A phenylalanine sits in a loop near the start of the target chain, two residues before a proline, offering a flat, oily ring to anything that comes close. Around it are leucines, a few acidic side chains and helices carrying arginines. The surface belongs to a proteasome beta subunit from Giardia, and the binder is a 91-residue miniprotein.

The target sequence: MPLKDLDFDPYTDNGGTIIAIAGPDFAIIAGDTRLSEGYNILSRNVRKVFPVTDKIVYAASGMHADVQRLIKHMKIESTEYYLKTQKEIAIEQFIRLLSAMMYYRRSFPWYTSSIVAGIDSEGKGAVYSYDVIGSTLRTRYGSAGTGNAMICPILDEAILSKNEAEITREFAFELIQSAFRSCAERDIYTGDSVVAMCISADGIQERTFELRKD

The starting binder: GPDDEDGPGVPMSPAEFAEVMRRVIRSDPGNRFFVVKGFEFVAMVRQLAEEQGEPDPDAAERRAMRKVLRWLLKRNADNPEAVAALRRYLN

Modelled complex:
Amino acid sequence: MPLKDLDFDPYTDNGGTIIAIAGPDFAIIAGDTRLSEGYNILSRNVRKVFPVTDKIVYAASGMHADVQRLIKHMKIESTEYYLKTQKEIAIEQFIRLLSAMMYYRRSFPWYTSSIVAGIDSEGKGAVYSYDVIGSTLRTRYGSAGTGNAMICPILDEAILSKNEAEITREFAFELIQSAFRSCAERDIYTGDSVVAMCISADGIQERTFELRKD
Amino acid sequence: GPDDEDGPGVPMSPAEFAEVMRRVIRSDPGNRFFVVKGFEFVAMVRQLAEEQGEPDPDAAERRAMRKVLRWLLKRNADNPEAVAALRRYLN
Repeated sequence: MPLKDLDFDPYTDNGGTIIAIAGPDFAIIAGDTRLSEGYNILSRNVRKVFPVTDKIVYAASGMHADVQRLIKHMKIESTEYYLKTQKEIAIEQFIRLLSAMMYYRRSFPWYTSSIVAGIDSEGKGAVYSYDVIGSTLRTRYGSAGTGNAMICPILDEAILSKNEAEITREFAFELIQSAFRSCAERDIYTGDSVVAMCISADGIQERTFELRKD
Repeated sequence: GPDDEDGPGVPMSPAEFAEVMRRVIRSDPGNRFFVVKGFEFVAMVRQLAEEQGEPDPDAAERRAMRKVLRWLLKRNADNPEAVAALRRYLN
């Protein structure tokens, strides 16, 4: 390739995997803590899950610099929402603000694979998955990141035959553990540990577990 | 061509490129990853130019620097401090 045909394209994928599951009165969202660049592990303890309120957690993989900058902007917008309305932002408004933030840059996108989890205005668990330009869909579960293709069939098999009440917190956490451990066997960009956040009317409870480190 | 021009406008030295990059980071620290990638790209182009025996490796390097500046300009279009620093060398 001639040198003058080389383009500068700084987007990089720092790897990692996100899983979220909605239950009847809770949502769990989890991300591994490995940060990679190429075949190099840059860090083993980077968080990809970010509480916004006691009822909303944002998570993302992709280019970590964009993840960090995007969540910073979203926290600022959430504070502005509170100042203007005198109400803490609900997940229904947060997802619209996030979509708008992503859409404004559709020609030069945030390089993120984002999932939002939380409790909706009726007290039900909610999961919203995003594409790169801000389109979103509410689902019963979602996954994103370098392990997504391996995670999807695991979640499909475990969840599609169950009704809402059968999705208990214990079931969801055990499924997340099993899916991450299976994923880490085949995705070198998923590993080290997982931070999982369970969101309910009582707030957020954080749990962690280990993955392989090689 | 516009990406390999050594003519009109303000030519950019490696030191001037580094100063623009520092200003871009100072204006918005979120640019740091892209600045690092920009230096890596410029260095890669320079190395390839020397390995391939290009007649003017300095011009290849300057072309790479301008591509980095143009990319950062698009990213920072709503940041006047960054725009001012970047446009000086992209006239």

Every structure here is computed, and every change in binding is predicted rather than measured. Each variant is built on the parent sequence, meaning the best design so far, and compared with it. At the outset, the binder has no reliable placement on the target.

The Trp71→His variant is predicted to perform worse against the target than the parent sequence. The edit swaps a broad aromatic ring in the binder's third helix for a smaller, more polar one. Neither version docks convincingly, so no contacts can explain the drop. Trp71 stays.

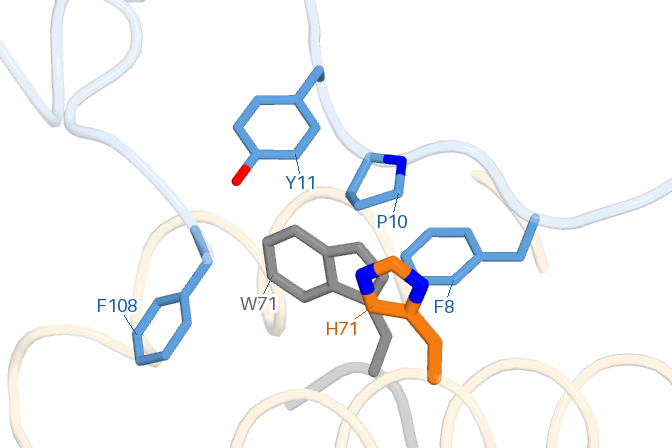
Trp71→His near target Phe8, Pro10, Tyr11 and Phe108, with the old side chain in gray, the new one in orange and target residues in blue. Each close-up shows one of several predicted models, with close polar atoms joined by dashes; the text goes by what most predictions agree on, which may be fewer bonds.

If Phe41→Ala is applied to the binder, predicted binding goes down. This cuts a ring in the second helix back to a methyl group. Losing hydrophobic surface is a plausible cost, but the placement remains too uncertain to say more, and Phe41 is retained.

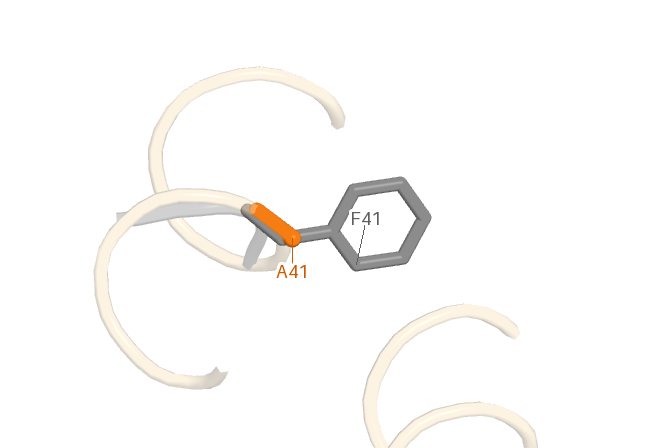
Phe41→Ala, with the old binder laid onto the new pose and no target residue close enough to draw.

According to the prediction, a variant with both Phe33→Leu and Val45→Gln binds worse than the parent sequence. Both positions lie in the second helix, where one edit removes a ring and the other adds a polar amide. With no settled pose and two changes at once, neither can be singled out. Both are dropped.

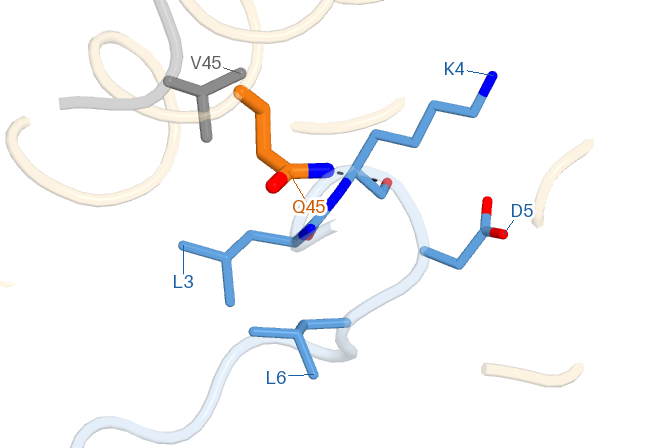
Val45→Gln beside target Leu3, Lys4, Asp5 and Leu6.

Phe33→Leu together with Val36→Tyr is predicted to enhance affinity. The binder now takes up a well-defined position, with Leu33 against the target's Arg105 and Phe108, and Tyr36 against its Arg69. Tyrosine reaches much farther than valine, and an aromatic face makes a good partner for arginine's flat charged end. That may help seat the helix, though this comparison cannot divide the credit. The pair becomes part of the parent sequence.

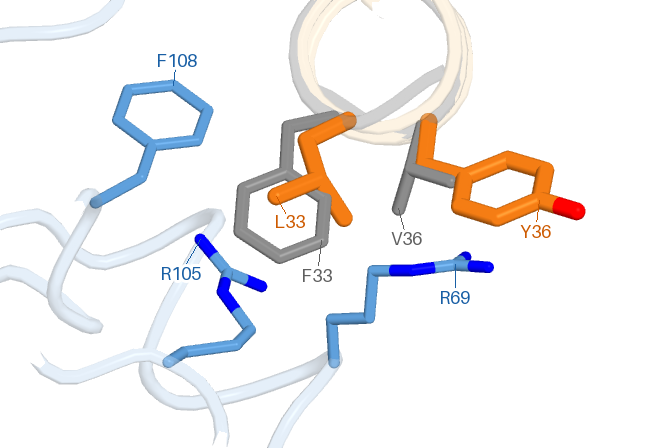
Phe33→Leu and Val36→Tyr with target Arg69, Arg105 and Phe108, the old binder laid onto the new pose.

The Phe41→Trp variant is predicted to bind more strongly. Old and new rings both rest on the target's Leu6, Asp7 and Phe8, so the likely gain comes from tryptophan covering the same loop more fully. That fits the earlier decline with alanine. Farther along the helix, the binder's Gln52 also picks up contact with target Leu3. Trp41 is carried forward.

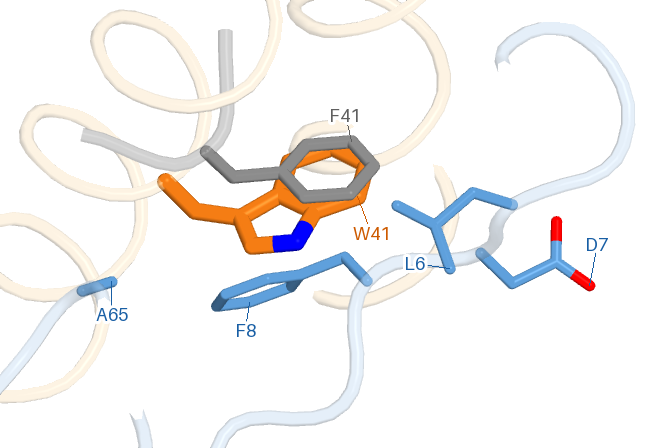
Phe41→Trp among target Leu6, Asp7, Phe8 and Ala65.

For Val45→Asp, the model expects binding to fall sharply. Valine only grazes the target's Leu3 and Leu6, yet with aspartate the complex loses its defined arrangement. A charge beside these leucines could be costly to shield from water, and aspartate is also a poor helix former. The earlier glutamine variant is consistent with a dislike of polar groups here, although it carried another edit. Val45 stays.

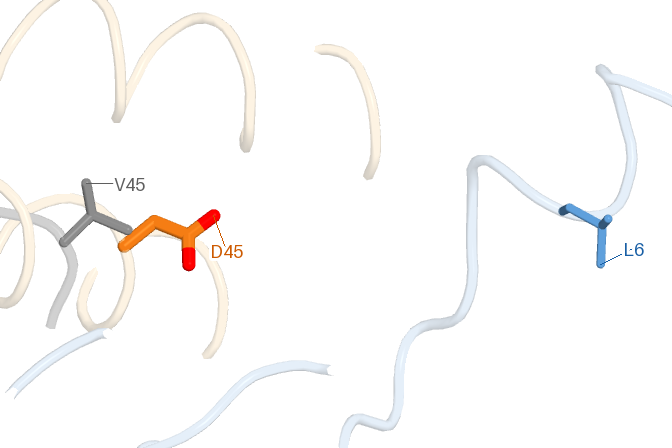
Val45→Asp next to target Leu6.

Against the target, the Gln52→Phe variant is predicted to do worse than the parent sequence. Glutamine lies against target Leu3 and makes a hydrogen bond to the backbone of target Leu42. Phenylalanine keeps the leucine contact but cannot form that bond, and its extra hydrophobic surface apparently does not make up the difference. The edit is discarded.

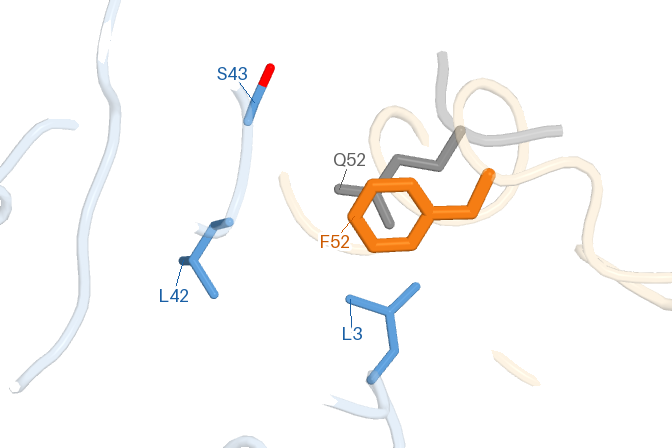
Gln52→Phe with target Leu3, Leu42 and Ser43.

Apply Met44→Tyr, and computed binding goes down a long way. Methionine, in the middle of the second helix, nestles against the target's His64, while the tyrosine version has no dependable pose. A slender, flexible chain can probably fit where a wide, rigid ring pushes the partners apart. Met44 remains.

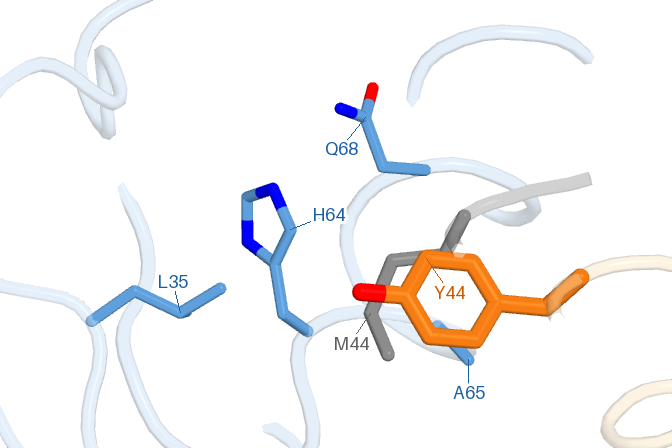
Met44→Tyr near target Leu35, His64, Ala65 and Gln68.

The prediction has the Leu33→Phe variant binding better than the parent sequence. This restores the starting residue, and the partners are unchanged: target Arg105 and Phe108. A ring may suit them better than leucine, since it can lie against both an arginine and another aromatic. The result also suggests that Tyr36 drove the gain when it arrived alongside Leu33. Phe33 goes back in.

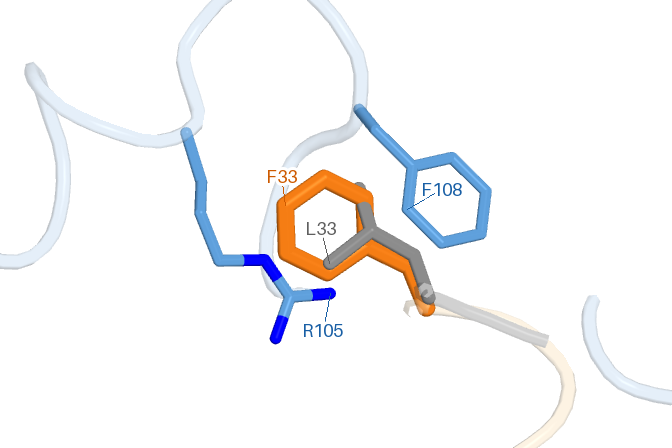
Leu33→Phe against target Arg105 and Phe108.

Glu40→Lys combined with Leu48→Phe is predicted to reduce affinity greatly. In the parent sequence, Glu40 touches target Ala65 and Arg69 and forms salt bridges with Arg69 and Lys72, while Leu48 sits among target Leu3, Leu35 and Leu42. The variant no longer docks reliably. Lysine could be repelled by the basic residues, phenylalanine could crowd the leucines, or both. Neither edit is kept.

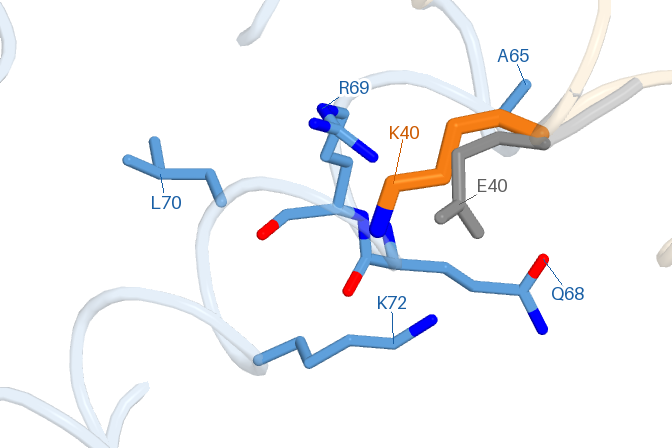
Glu40→Lys with target Ala65, Gln68, Arg69, Leu70 and Lys72, the variant laid onto the earlier design's pose.

The Lys37→Gln variant is expected to bind far less strongly. The binder's lysine is deeply involved in the site, touching target Phe8, Pro10, Met63, Asp66 and Phe108. Its tip forms a salt bridge with Asp66 and a hydrogen bond to the backbone of Pro10. Glutamine is shorter and neutral, and with it the pose becomes uncertain. Lysine's reach and charge seem to be worth much more than any repulsion from the target's nearby Arg105, so it stays.

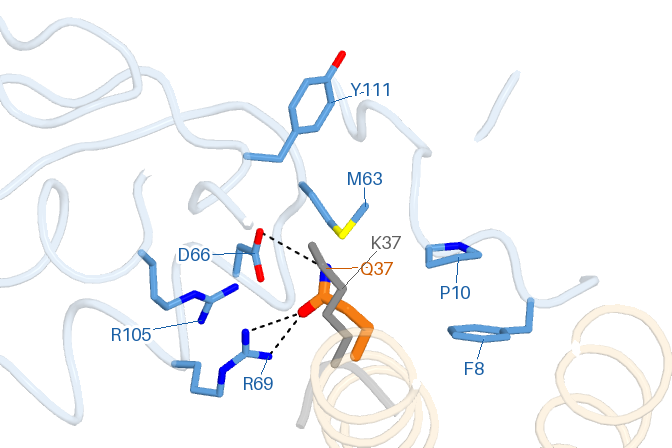
Lys37→Gln amid target Phe8, Pro10, Met63, Asp66, Arg69, Arg105 and Tyr111.

With Arg63→Leu, the model expects binding to hold about steady. Either side chain reaches from the third helix to the target's Lys4, which suggests that this contact depends little on charge. Elsewhere, the binder's Lys37 slips away from target Phe108, with no evident net cost. The parent sequence keeps Arg63.

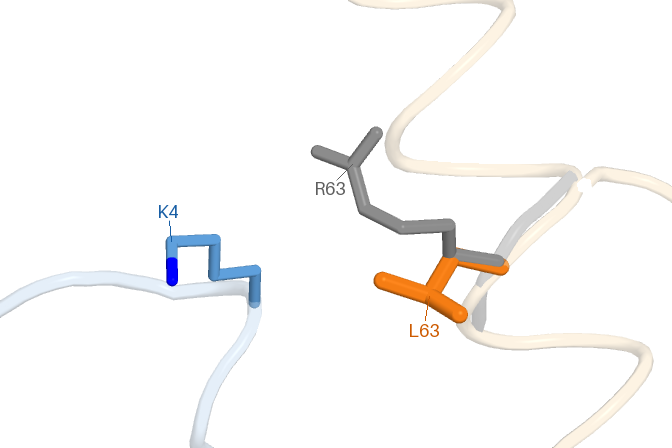
Arg63→Leu beside target Lys4.

The Glu40→Gln variant is predicted to outperform the parent sequence. It gives up the salt bridges to target Arg69 and Lys72, but still touches Ala65 and Arg69 and adds contact with Gln68, including a hydrogen bond. Salt bridges on a protein surface often earn little, because charged groups must shed water to form them. A neutral amide may pay less of that price, without bringing the positive charge that lysine did. Gln40 joins the parent sequence.

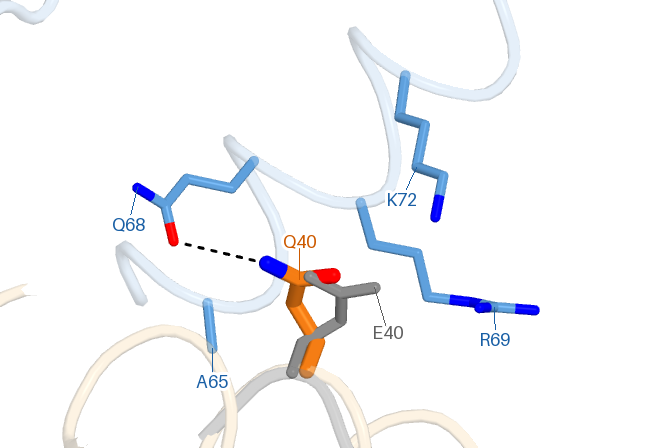
Glu40→Gln with target Ala65, Gln68, Arg69 and Lys72.

If Tyr36→Trp is applied, predicted binding stays roughly flat. Tyrosine leans on the target's Arg69, whereas tryptophan leans on its Arg105, and the binder's Lys37 loses its hydrogen bond to the backbone of target Pro10. Either ring finds an arginine, which may be why the exchange comes out even. Tyr36 is retained.

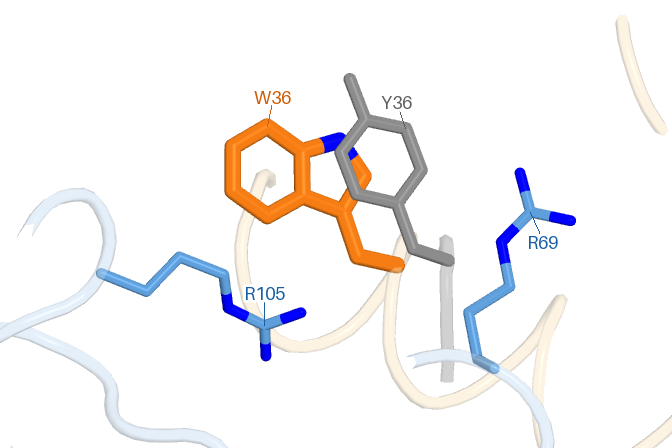
Tyr36→Trp with target Arg69 and Arg105.

According to the prediction, the Met44→Ile variant binds worse than the parent sequence. Isoleucine keeps methionine's contacts with target His64 and Ala65 and adds Gln68, but its neighbors shift. The binder's Gln47 loses a hydrogen bond to target Gln68, Leu48 trades target Leu35 for Leu42, and Glu51 gains a hydrogen bond to target Ser43. These mixed changes do not clearly explain the loss. Taken with the tyrosine result, they hint that a flexible, unbranched chain fits best. Met44 stays.

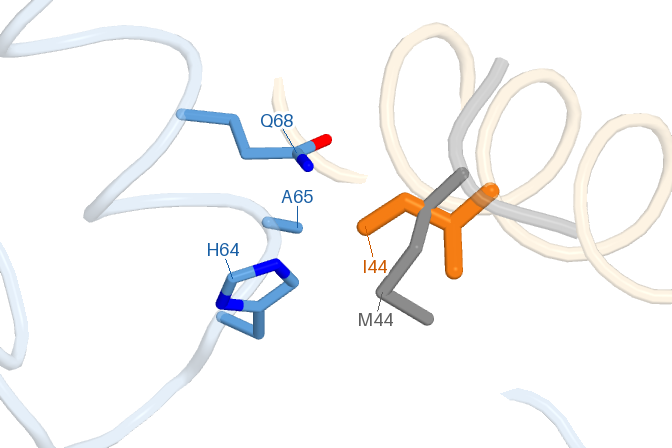
Met44→Ile against target His64, Ala65 and Gln68.

The best design overall carries Val36→Tyr, Glu40→Gln and Phe41→Trp, with position 33 back at its original phenylalanine. It has a confidently modelled interface and is predicted to bind far better than the starting binder.

Its sequence: GPDDEDGPGVPMSPAEFAEVMRRVIRSDPGNRFFVYKGFQWVAMVRQLAEEQGEPDPDAAERRAMRKVLRWLLKRNADNPEAVAALRRYLN

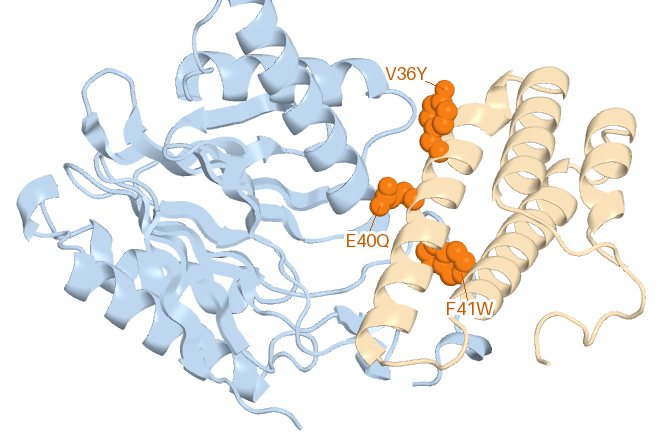
The whole final complex, with the target in pale blue, the binder in pale orange and the side chains that differ from the start as orange spheres.

For this target, the predictions favor a binder whose second helix carries most of the interface, with a lysine at 37 reaching the target's Asp66 and the backbone of Pro10. Around it they favor aromatic rings: phenylalanine at 33 for target Arg105 and Phe108, tyrosine or tryptophan at 36 beside an arginine, and tryptophan at 41 over the stretch from Leu6 to Phe8. Glutamines suit 40 and 52, where they form hydrogen bonds, while methionine suits 44 and a small hydrophobic residue suits 45.

The modelled interface also uses the binder's Phe34, Val68 and Trp71 around the target's Phe8 and Pro10 loop, Leu48 among the target's leucines, Gln47 at target Gln68, and Lys67 at target Asp7 and the neighboring backbone. Of these, only Trp71 was edited alone, and it is favored over histidine. Position 63 accepts arginine or leucine.

The predictions argue against neutralizing Lys37, shrinking 41, putting a ring or a branched chain at 44, placing an acid at 45, trading the amide at 52 for a ring, and combining lysine at 40 with phenylalanine at 48.